# Pairing a strand and seating a helix on an amidotransferase

How does a small protein hold on to a surface that is part backbone, part grease and part charge? This site presents a strand with backbone groups available for hydrogen bonding, a hydrophobic helical patch beside it, and acidic loops nearby. A binder has to cover the nonpolar surface without stripping polar groups of their partners.

Our target is an enzyme of the phosphoribosylformylglycinamidine (FGAM) synthase-like amidotransferase family, from Actinomycetes. All the structures and binding effects we discuss are computed predictions, not measurements.

Here is the target: MLCESHLLPGALLPNAGLHFVCRDQRLRVENAETAWTSEYNEGQELVIPVKNRDGRYTADRETLIELADSGRIVARYLDLNPNGSLDDIAGICNEAGNVVGLMPHPEHAVESLTGPSTDGLGFFTSIVKRLVNA

And here is the starting minibinder, 79 residues long: QNWFYLAVNPKPNGGIMASSFSDGNKYDAPIFFGFDDDDEDDDDDDDDDDDDLRRRRRRWYLRMRRIFRLALREVLRRQ

Here is the predicted structure of the unmutated complex.
């Protein structure tokens, strides 16, 4: 799972309640300064699908504190925590901000005809704009 | 799908990697801009379990490439 990739700290465990979660989920952007989130504003609210059985983010207390203090929490769940993730964490980044991991699926929210919103498109335009202007 | 990674190589001309993990399987999409004639659509009917995974990985790659092309068009249109 996440720890096995060695890109990001923590792990994804089975969802609280031990069942498959499939919903269009409200999120809050917590850090809009990463390579993948620069097209958003801090505090922006998104609707992006969550679809998984093992989406409960967990880490030890020191890791959770460090993530929060260093601005490495990229998104949190709003209104409803669908899976029991600690601190409502829906996505985190590495220290440099060039790697982002998300439990929601922004690739299913890029076109209004095929998804619940276009709120996921900004993840892709953020990095593309950066590369075009580099 | 448990976790969606978005990663970029820190070097100036680094590539992009969009990855997903599902059912114990990793799905990778390395993306380069400026060249796109390596479309593979002969993921043929060999057999059985590994052919299904190969088709799912190909579908993931094609989806990501389409999305990044969409994003590129949108960024260029806004300029």
């Amino acid at each position: 799972m996440l720890c096995e990739s060695h890109l990001l700290p923590g792990a994804l465990l089975p969802n609280a309640g031990l069942h498959f979660v499939c919903r269009d989920q409200r999120l809050r952007v917590e850090n809009a300064e990463t390579a993948w989130t620069s097209e958003y504003n801090e505090g922006q609210e998104l609707v992006i699908p969550v679809k998984n059985r093992d989406g409960r983010y967990t880490a030890d207390r020191e890791t959770l504190i460090e993530l929060a203090d260093s601005g490495r929490i990229v998104a949190r769940y709003l209104d409803l925590n669908p899976n029991g993730s600690l601190d409502d964490i829906a996505g985190i980044c590495n220290e440099a901000g060039n790697v982002v991991g998300l439990m929601p699926h922004p690739e299913h929210a890029v076109e209004s005809l095929t998804g619940p919103s276009t709120d996921g498109l900004g993840f892709f335009t953020s990095i593309v704009k950066r590369l075009v202007n580099a | 799908q448990n976790w969606f990674y978005l990663a970029v190589n820190p070097k100036p001309n680094g590539g992009i990697m969009a990855s997903s993990f599902s059912d114990g399987n990793k799905y990778d999409a390395p993306i380069f801009f400026g060249f796109d004639d390596d479309d593979e659509d002969d993921d043929d009917d060999d057999d059985d379990d590994d052919d299904d995974l190969r088709r799912r990985r190909r579908r993931w790659y094609l989806r990501m490439r389409r999305i990044f092309r969409l994003a590129l068009r949108e960024v260029l249109r806004r300029q």

The binder's first strand runs along target residues N98 to L102, while its helix lies across the target's E107–E111 loop and the helix carrying F124 and V128. Each candidate adds one mutation to the running best and is compared with it.

## The polar rim and the third strand

Introduced into the binder's helix, R63→L is predicted to be a neutral change for binding. The arginine hydrogen-bonds to target H108, whereas leucine only grazes target E107. That bond appears dispensable, perhaps because water serves an exposed polar group about as well. The starting design remains the running best.

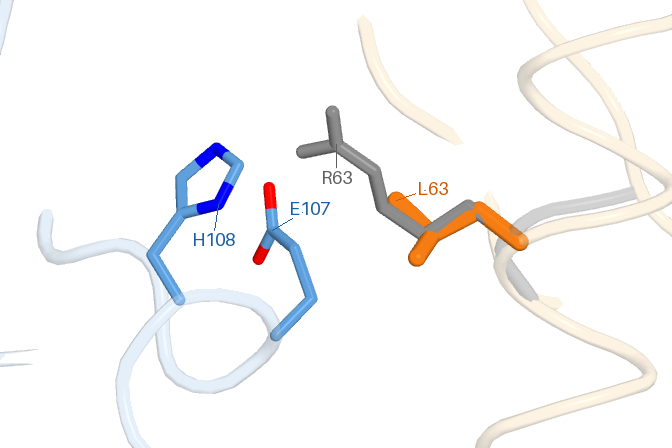
R63→L near target E107 and H108, with the old side chain in gray, the new one in orange and target residues in blue. Each close-up shows one of several predicted models, with close polar atoms joined by dashes; the discussion ignores those that don't recur across predictions.

Next we evaluate N2→G, in the binder's opening loop, and the result is modelled to bind about as tightly as the running best. Asparagine rests against target D54; glycine merely brushes target N52, D54, L102 and M103. The side chain seems to contribute little, and the mutation is not kept.

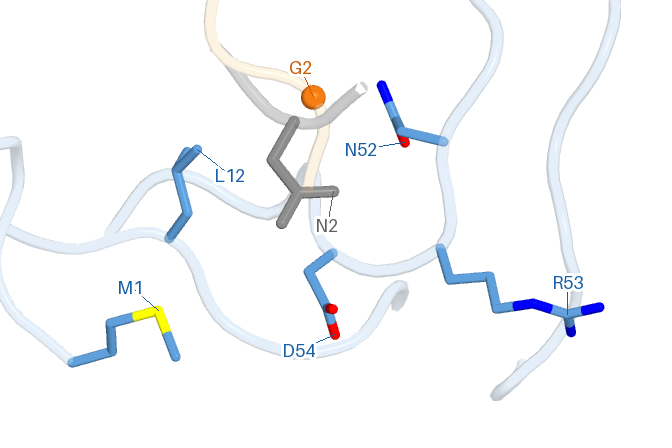
N2→G with target M1, L12, N52, R53 and D54.

The predicted binding call for K26→R, in the binder's third strand, is a gain. Lysine has no lasting contact with the target, while arginine just reaches target C3. Elsewhere, binder N2 gains contact with target N52 and a hydrogen bond to the backbone of target D54, and binder F68 leaves target V128. Arginine's broad, flat tip may help, but so faint a contact hardly settles the cause. K26→R joins the running best.

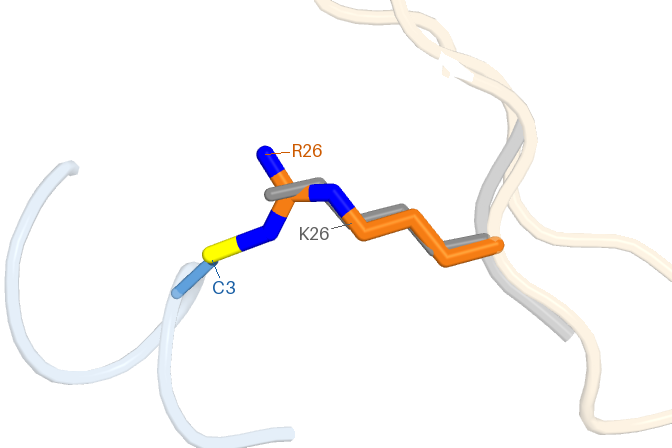
K26→R beside target C3.

Introduced at that same position, R26→V is a predicted setback for binding. A light touch on target C3 gives way to one on target M1, and binder N2 loses its hydrogen bond to target D54. Valine lacks both reach and charge; since lysine also trails arginine, charge alone is probably not the explanation. We keep R26.

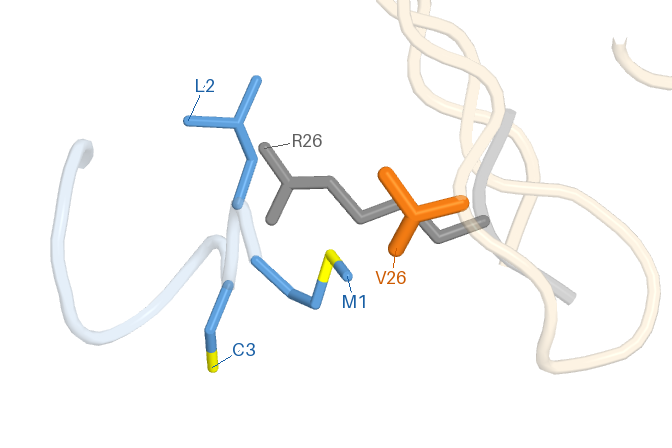
R26→V with target M1, L2 and C3.

## The paired strand and its hydrophobic surroundings

Now it is F4→L, in the first strand, that we evaluate, and the candidate is predicted to bind more tightly than the running best. Both residues form a backbone hydrogen bond with target L102 and contact target P106. The ring also reaches target E107 and F124, whereas leucine settles against L102. Binder N2 loses its contacts with target N52 and D54, and binder W3 leaves target Y57. So a design can shed contacts and still advance, perhaps because flexible leucine fits more easily than a rigid ring. The running best now carries R26 and L4.

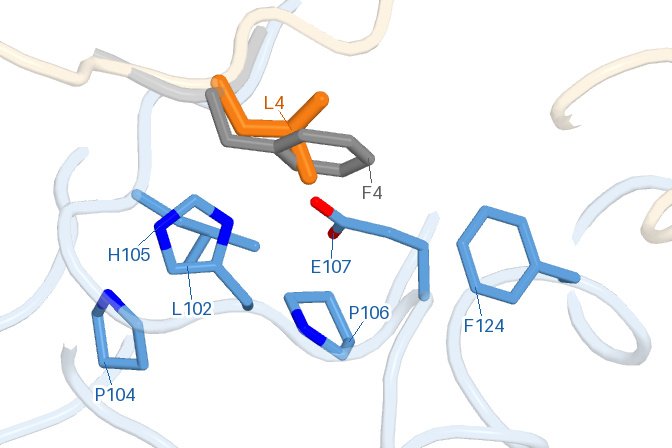
F4→L among target L102, P104, H105, P106, E107 and F124.

For P12→E, the computed binding call is no change. This binder loop position makes no sustained target contact with either residue, which may be why exchanging a rigid ring for a charge matters so little. Proline stays.

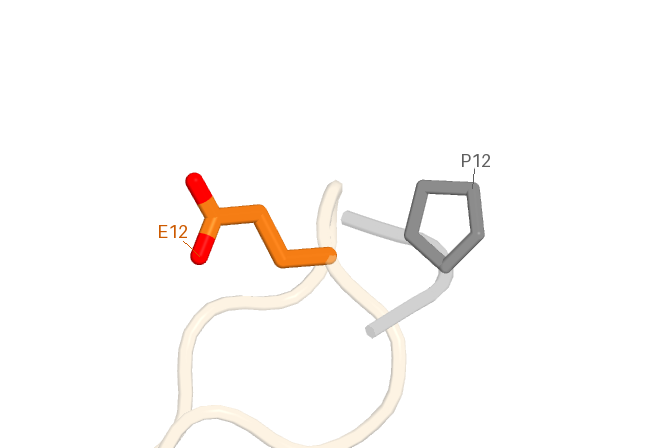
P12→E, with no target residue near enough to be drawn.

Placed in the binder's helix, I67→S is expected to set binding back. Isoleucine spans target E107, V110 and F124; serine retains V110 and F124 but loses E107. A small hydroxyl-bearing side chain is probably a poor cover for those hydrophobic neighbours. We retain isoleucine.

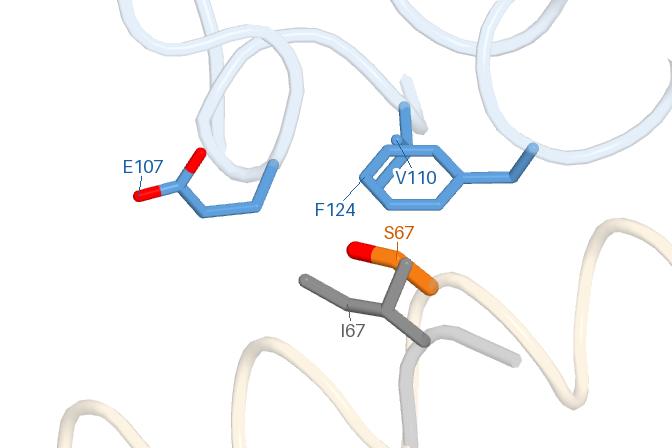
I67→S with target E107, V110 and F124.

We turn to V8→Q, in the first strand, and this candidate is predicted to be a far looser binder than the running best. Valine hydrogen-bonds through its backbone to target N98 and nestles against N98 and target I127. Glutamine holds none of these contacts, and the binder shifts on the target. Notice that a side-chain mutation can cost backbone bonds: compact, strand-favoring valine plausibly keeps this segment aligned. V8 stays.

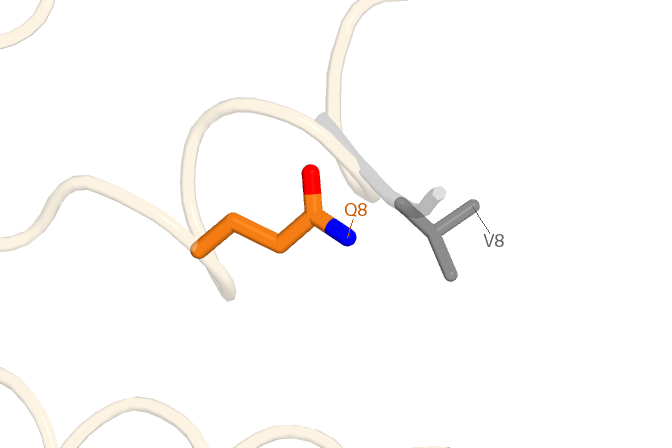
V8→Q, with the old binder laid onto the new pose and no target residue close enough to draw.

The modelled binding call for I16→L, in the second strand, is a loss. Isoleucine meets target W36, I127 and L131, but leucine keeps only L131, although binder V8 picks up W36. These side chains are isomers, so the position of the branch seems to matter beyond simple hydrophobicity. The running best is unchanged.

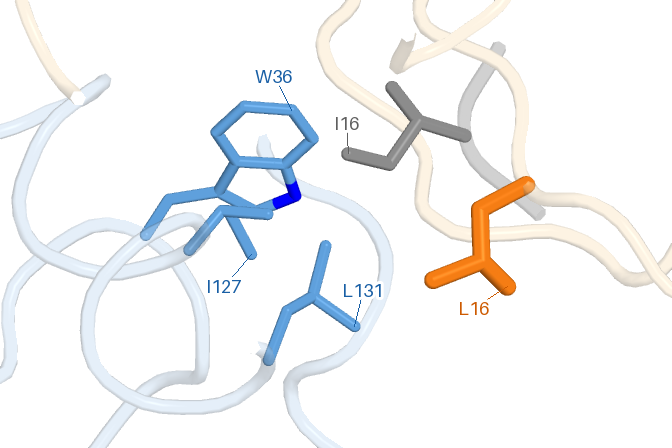
I16→L with target W36, I127 and L131.

Introduced into the helix, A71→M is a large setback for predicted binding. Alanine sits against target F124, T125 and V128; methionine exchanges V128 for target L121. Meanwhile binder L70 loses target V110 and E111, and binder V75 loses target T125. The likely reading is that extra bulk wedges the binder's helix away from its seat. Alanine remains.

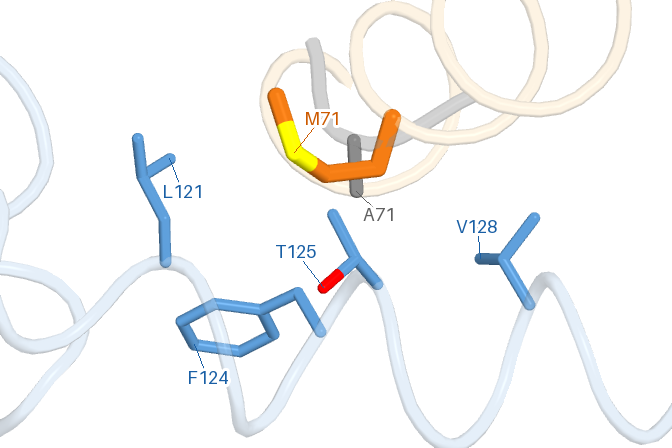
A71→M with target L121, F124, T125 and V128.

The mutation under evaluation is now F21→P, in the second strand, and the result is computed to bind far more loosely than the running best. Phenylalanine leans on target L2, and proline finds no stable partner. Proline also lacks a backbone NH and suits strands poorly, so damage to the binder's own sheet may add to the lost contact. We keep F21.

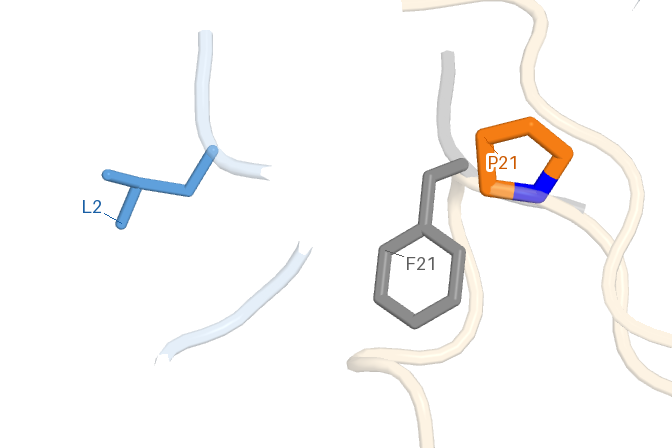
F21→P beside target L2.

Back in the first strand, the predicted call for L4→V is a loss of binding. The backbone hydrogen bond to target L102 survives, but the side chain leaves target L102 and P106 for H105. Taken with phenylalanine, this suggests a preferred size and shape: valine too short, the ring too bulky, leucine between them. L4 is retained.

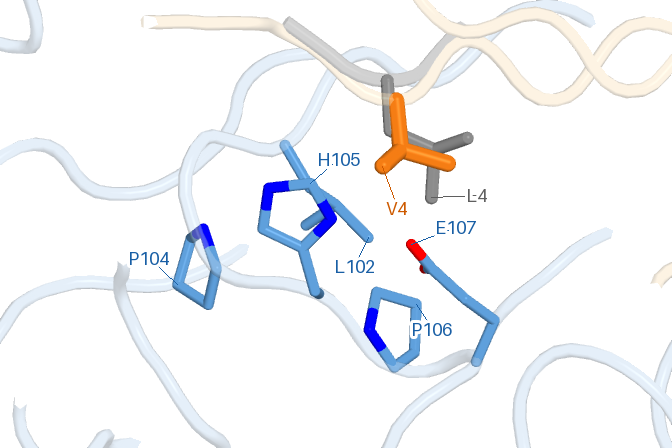
L4→V among target L102, P104, H105, P106 and E107.

## The amino terminus and the helix face

Made at the binder's very tip, Q1→N is predicted to be neutral for binding. Glutamine lies against target D54, and the shorter asparagine only skims D54 and target L12. Chain ends are often mobile, so that contact may be worth little. Glutamine stays.

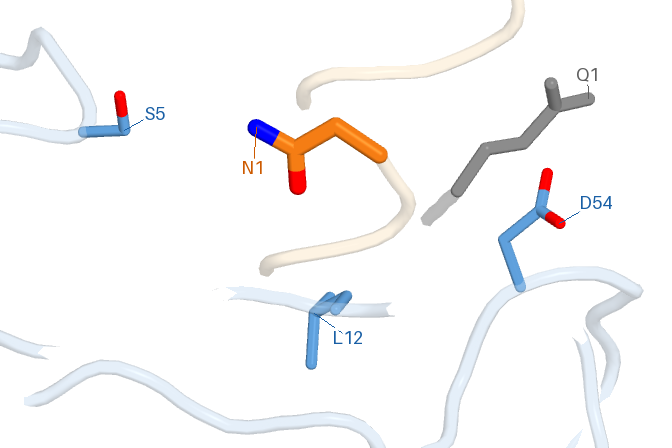
Q1→N with target S5, L12 and D54.

With L70→T, in the helix, we get a candidate expected to bind about as tightly as the running best. Leucine's contacts with target V110 and E111 become glancing ones, and binder R66 loses its salt bridge to E111. This edge of the interface appears forgiving. The mutation is not carried forward.

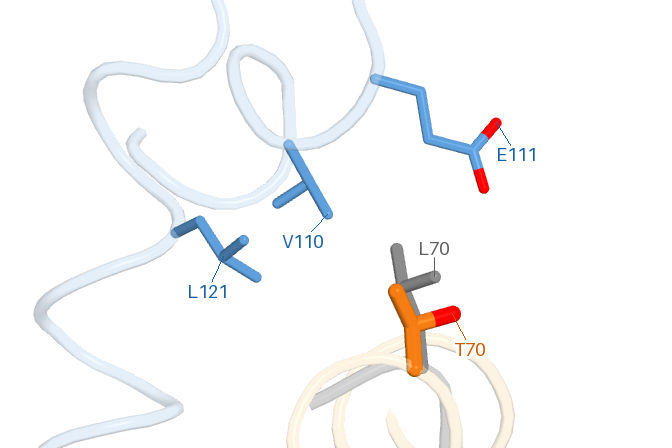
L70→T with target V110, E111 and L121.

One residue along, the computed binding call for A71→L is a large loss. Like methionine, leucine keeps target F124 and T125 and reaches L121 in place of V128. Again binder L70 parts from target V110 and E111, and binder V75 from target T125. A new hydrogen bond from binder W60 to target E107 does not compensate. The repeated pattern strengthens the inference that space is short here, and A71 stays.

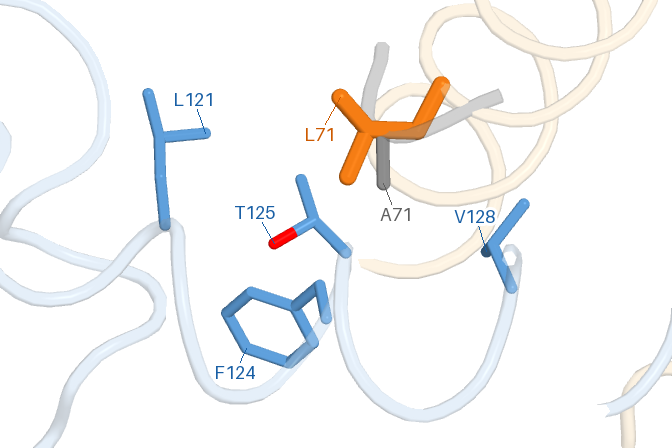
A71→L with target L121, F124, T125 and V128.

Introduced into this binder, L70→R is modelled as a neutral change for binding. Where leucine simply rests on target V110 and E111, arginine hydrogen-bonds to the V110 backbone and forms a salt bridge with E111. Those bonds look attractive, but they may only repay the cost of shedding water and ordering a long side chain. We stay with leucine.

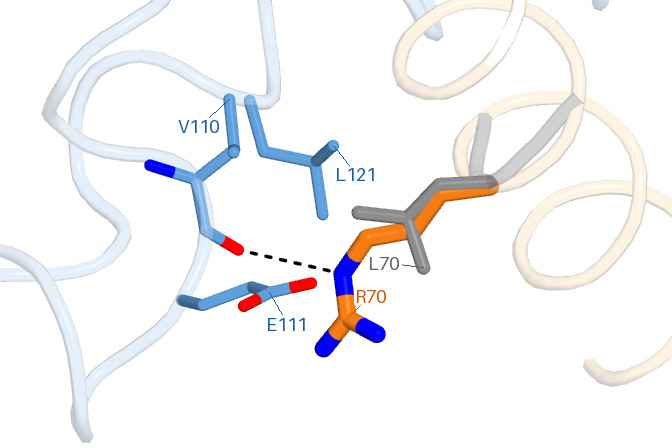
L70→R with target V110, E111 and L121.

It is W60→R, earlier in the helix, that we consider next, and the candidate is predicted to be a much looser binder than the running best. Tryptophan lies against target E107; arginine, despite its complementary charge, makes no persistent target contact. Binder I16 also loses target W36 and I127, and binder L70 loses target V110. Such scattered changes suggest that the large ring helps organize the binder itself. W60 remains.

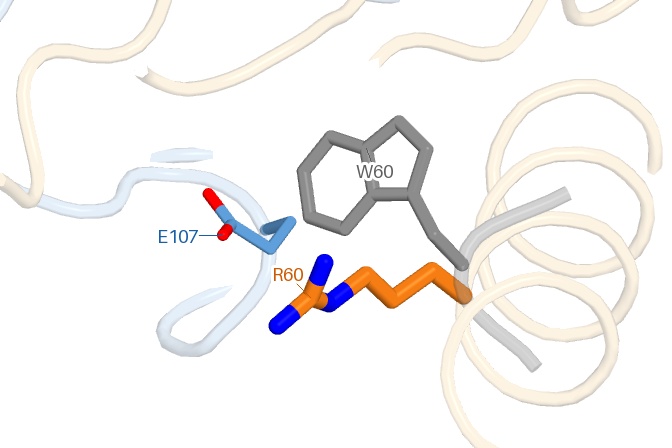
W60→R near target E107.

For L76→N, toward the helix's far end, the predicted binding call is no change. Leucine only just meets target V132, and asparagine has no regular contact, so there is apparently little to lose. The running best stands.

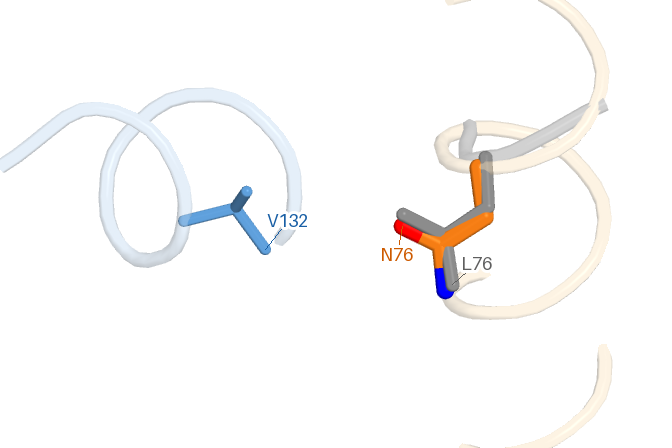
L76→N near target V132.

Put into the helix, R63→M is predicted to leave binding about where it is. In the running best, arginine makes only faint contact with target E107 and H108, while methionine settles against H108. Together with the earlier leucine candidate, this suggests that the position does not need its charge. Arginine stays.

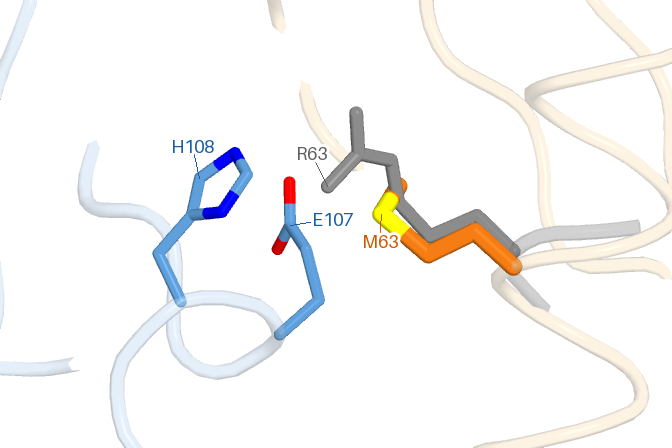
R63→M with target E107 and H108.

## The interface as a whole

The overall best design carries K26→R and F4→L, and it is predicted to bind far better than the starting design.

Its sequence is: QNWLYLAVNPKPNGGIMASSFSDGNRYDAPIFFGFDDDDEDDDDDDDDDDDDLRRRRRRWYLRMRRIFRLALREVLRRQ

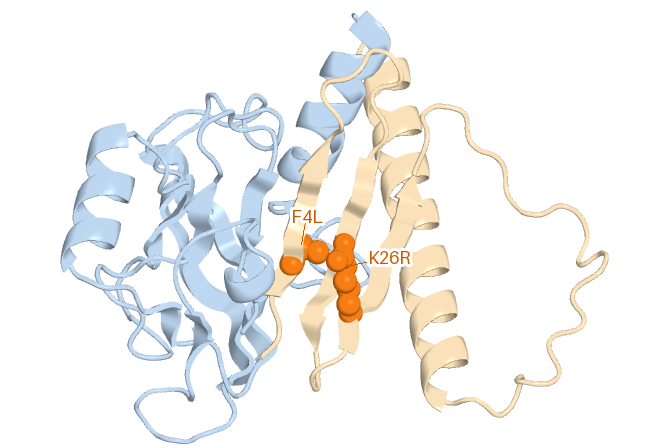
The final complex, with the target in pale blue, the binder in pale orange and the side chains changed by F4→L and K26→R as orange spheres.

So what does this target want? The predictions favor, first, a binder strand whose backbone pairs with target N98, V100 and L102, supported by hydrophobic side chains of suitable shape. That means leucine over phenylalanine or valine at binder position 4, and valine over glutamine at 8. Binder W3 and L6 also sit in this interface, though no candidate tests them. In the other strands, the predictions favor isoleucine over leucine at 16, phenylalanine over proline at 21, and arginine at 26, for reasons the contacts leave uncertain.

Second, they favor a helix seated closely on target F124, T125 and V128, with small alanine at binder position 71, hydrophobic isoleucine at 67, and tryptophan at 60 beside target E107. Binder positions 1, 2, 12, 63, 70 and 76 tolerate the substitutions tried, and even an added salt bridge at 70 brings no clear predicted gain.

What the predictions tell us to avoid is bulk at binder position 71, proline in the strand at 21, and polar or charged replacements at 8, 60 and 67. On this surface they favor an intact backbone pairing, with nonpolar side chains sized to the space available.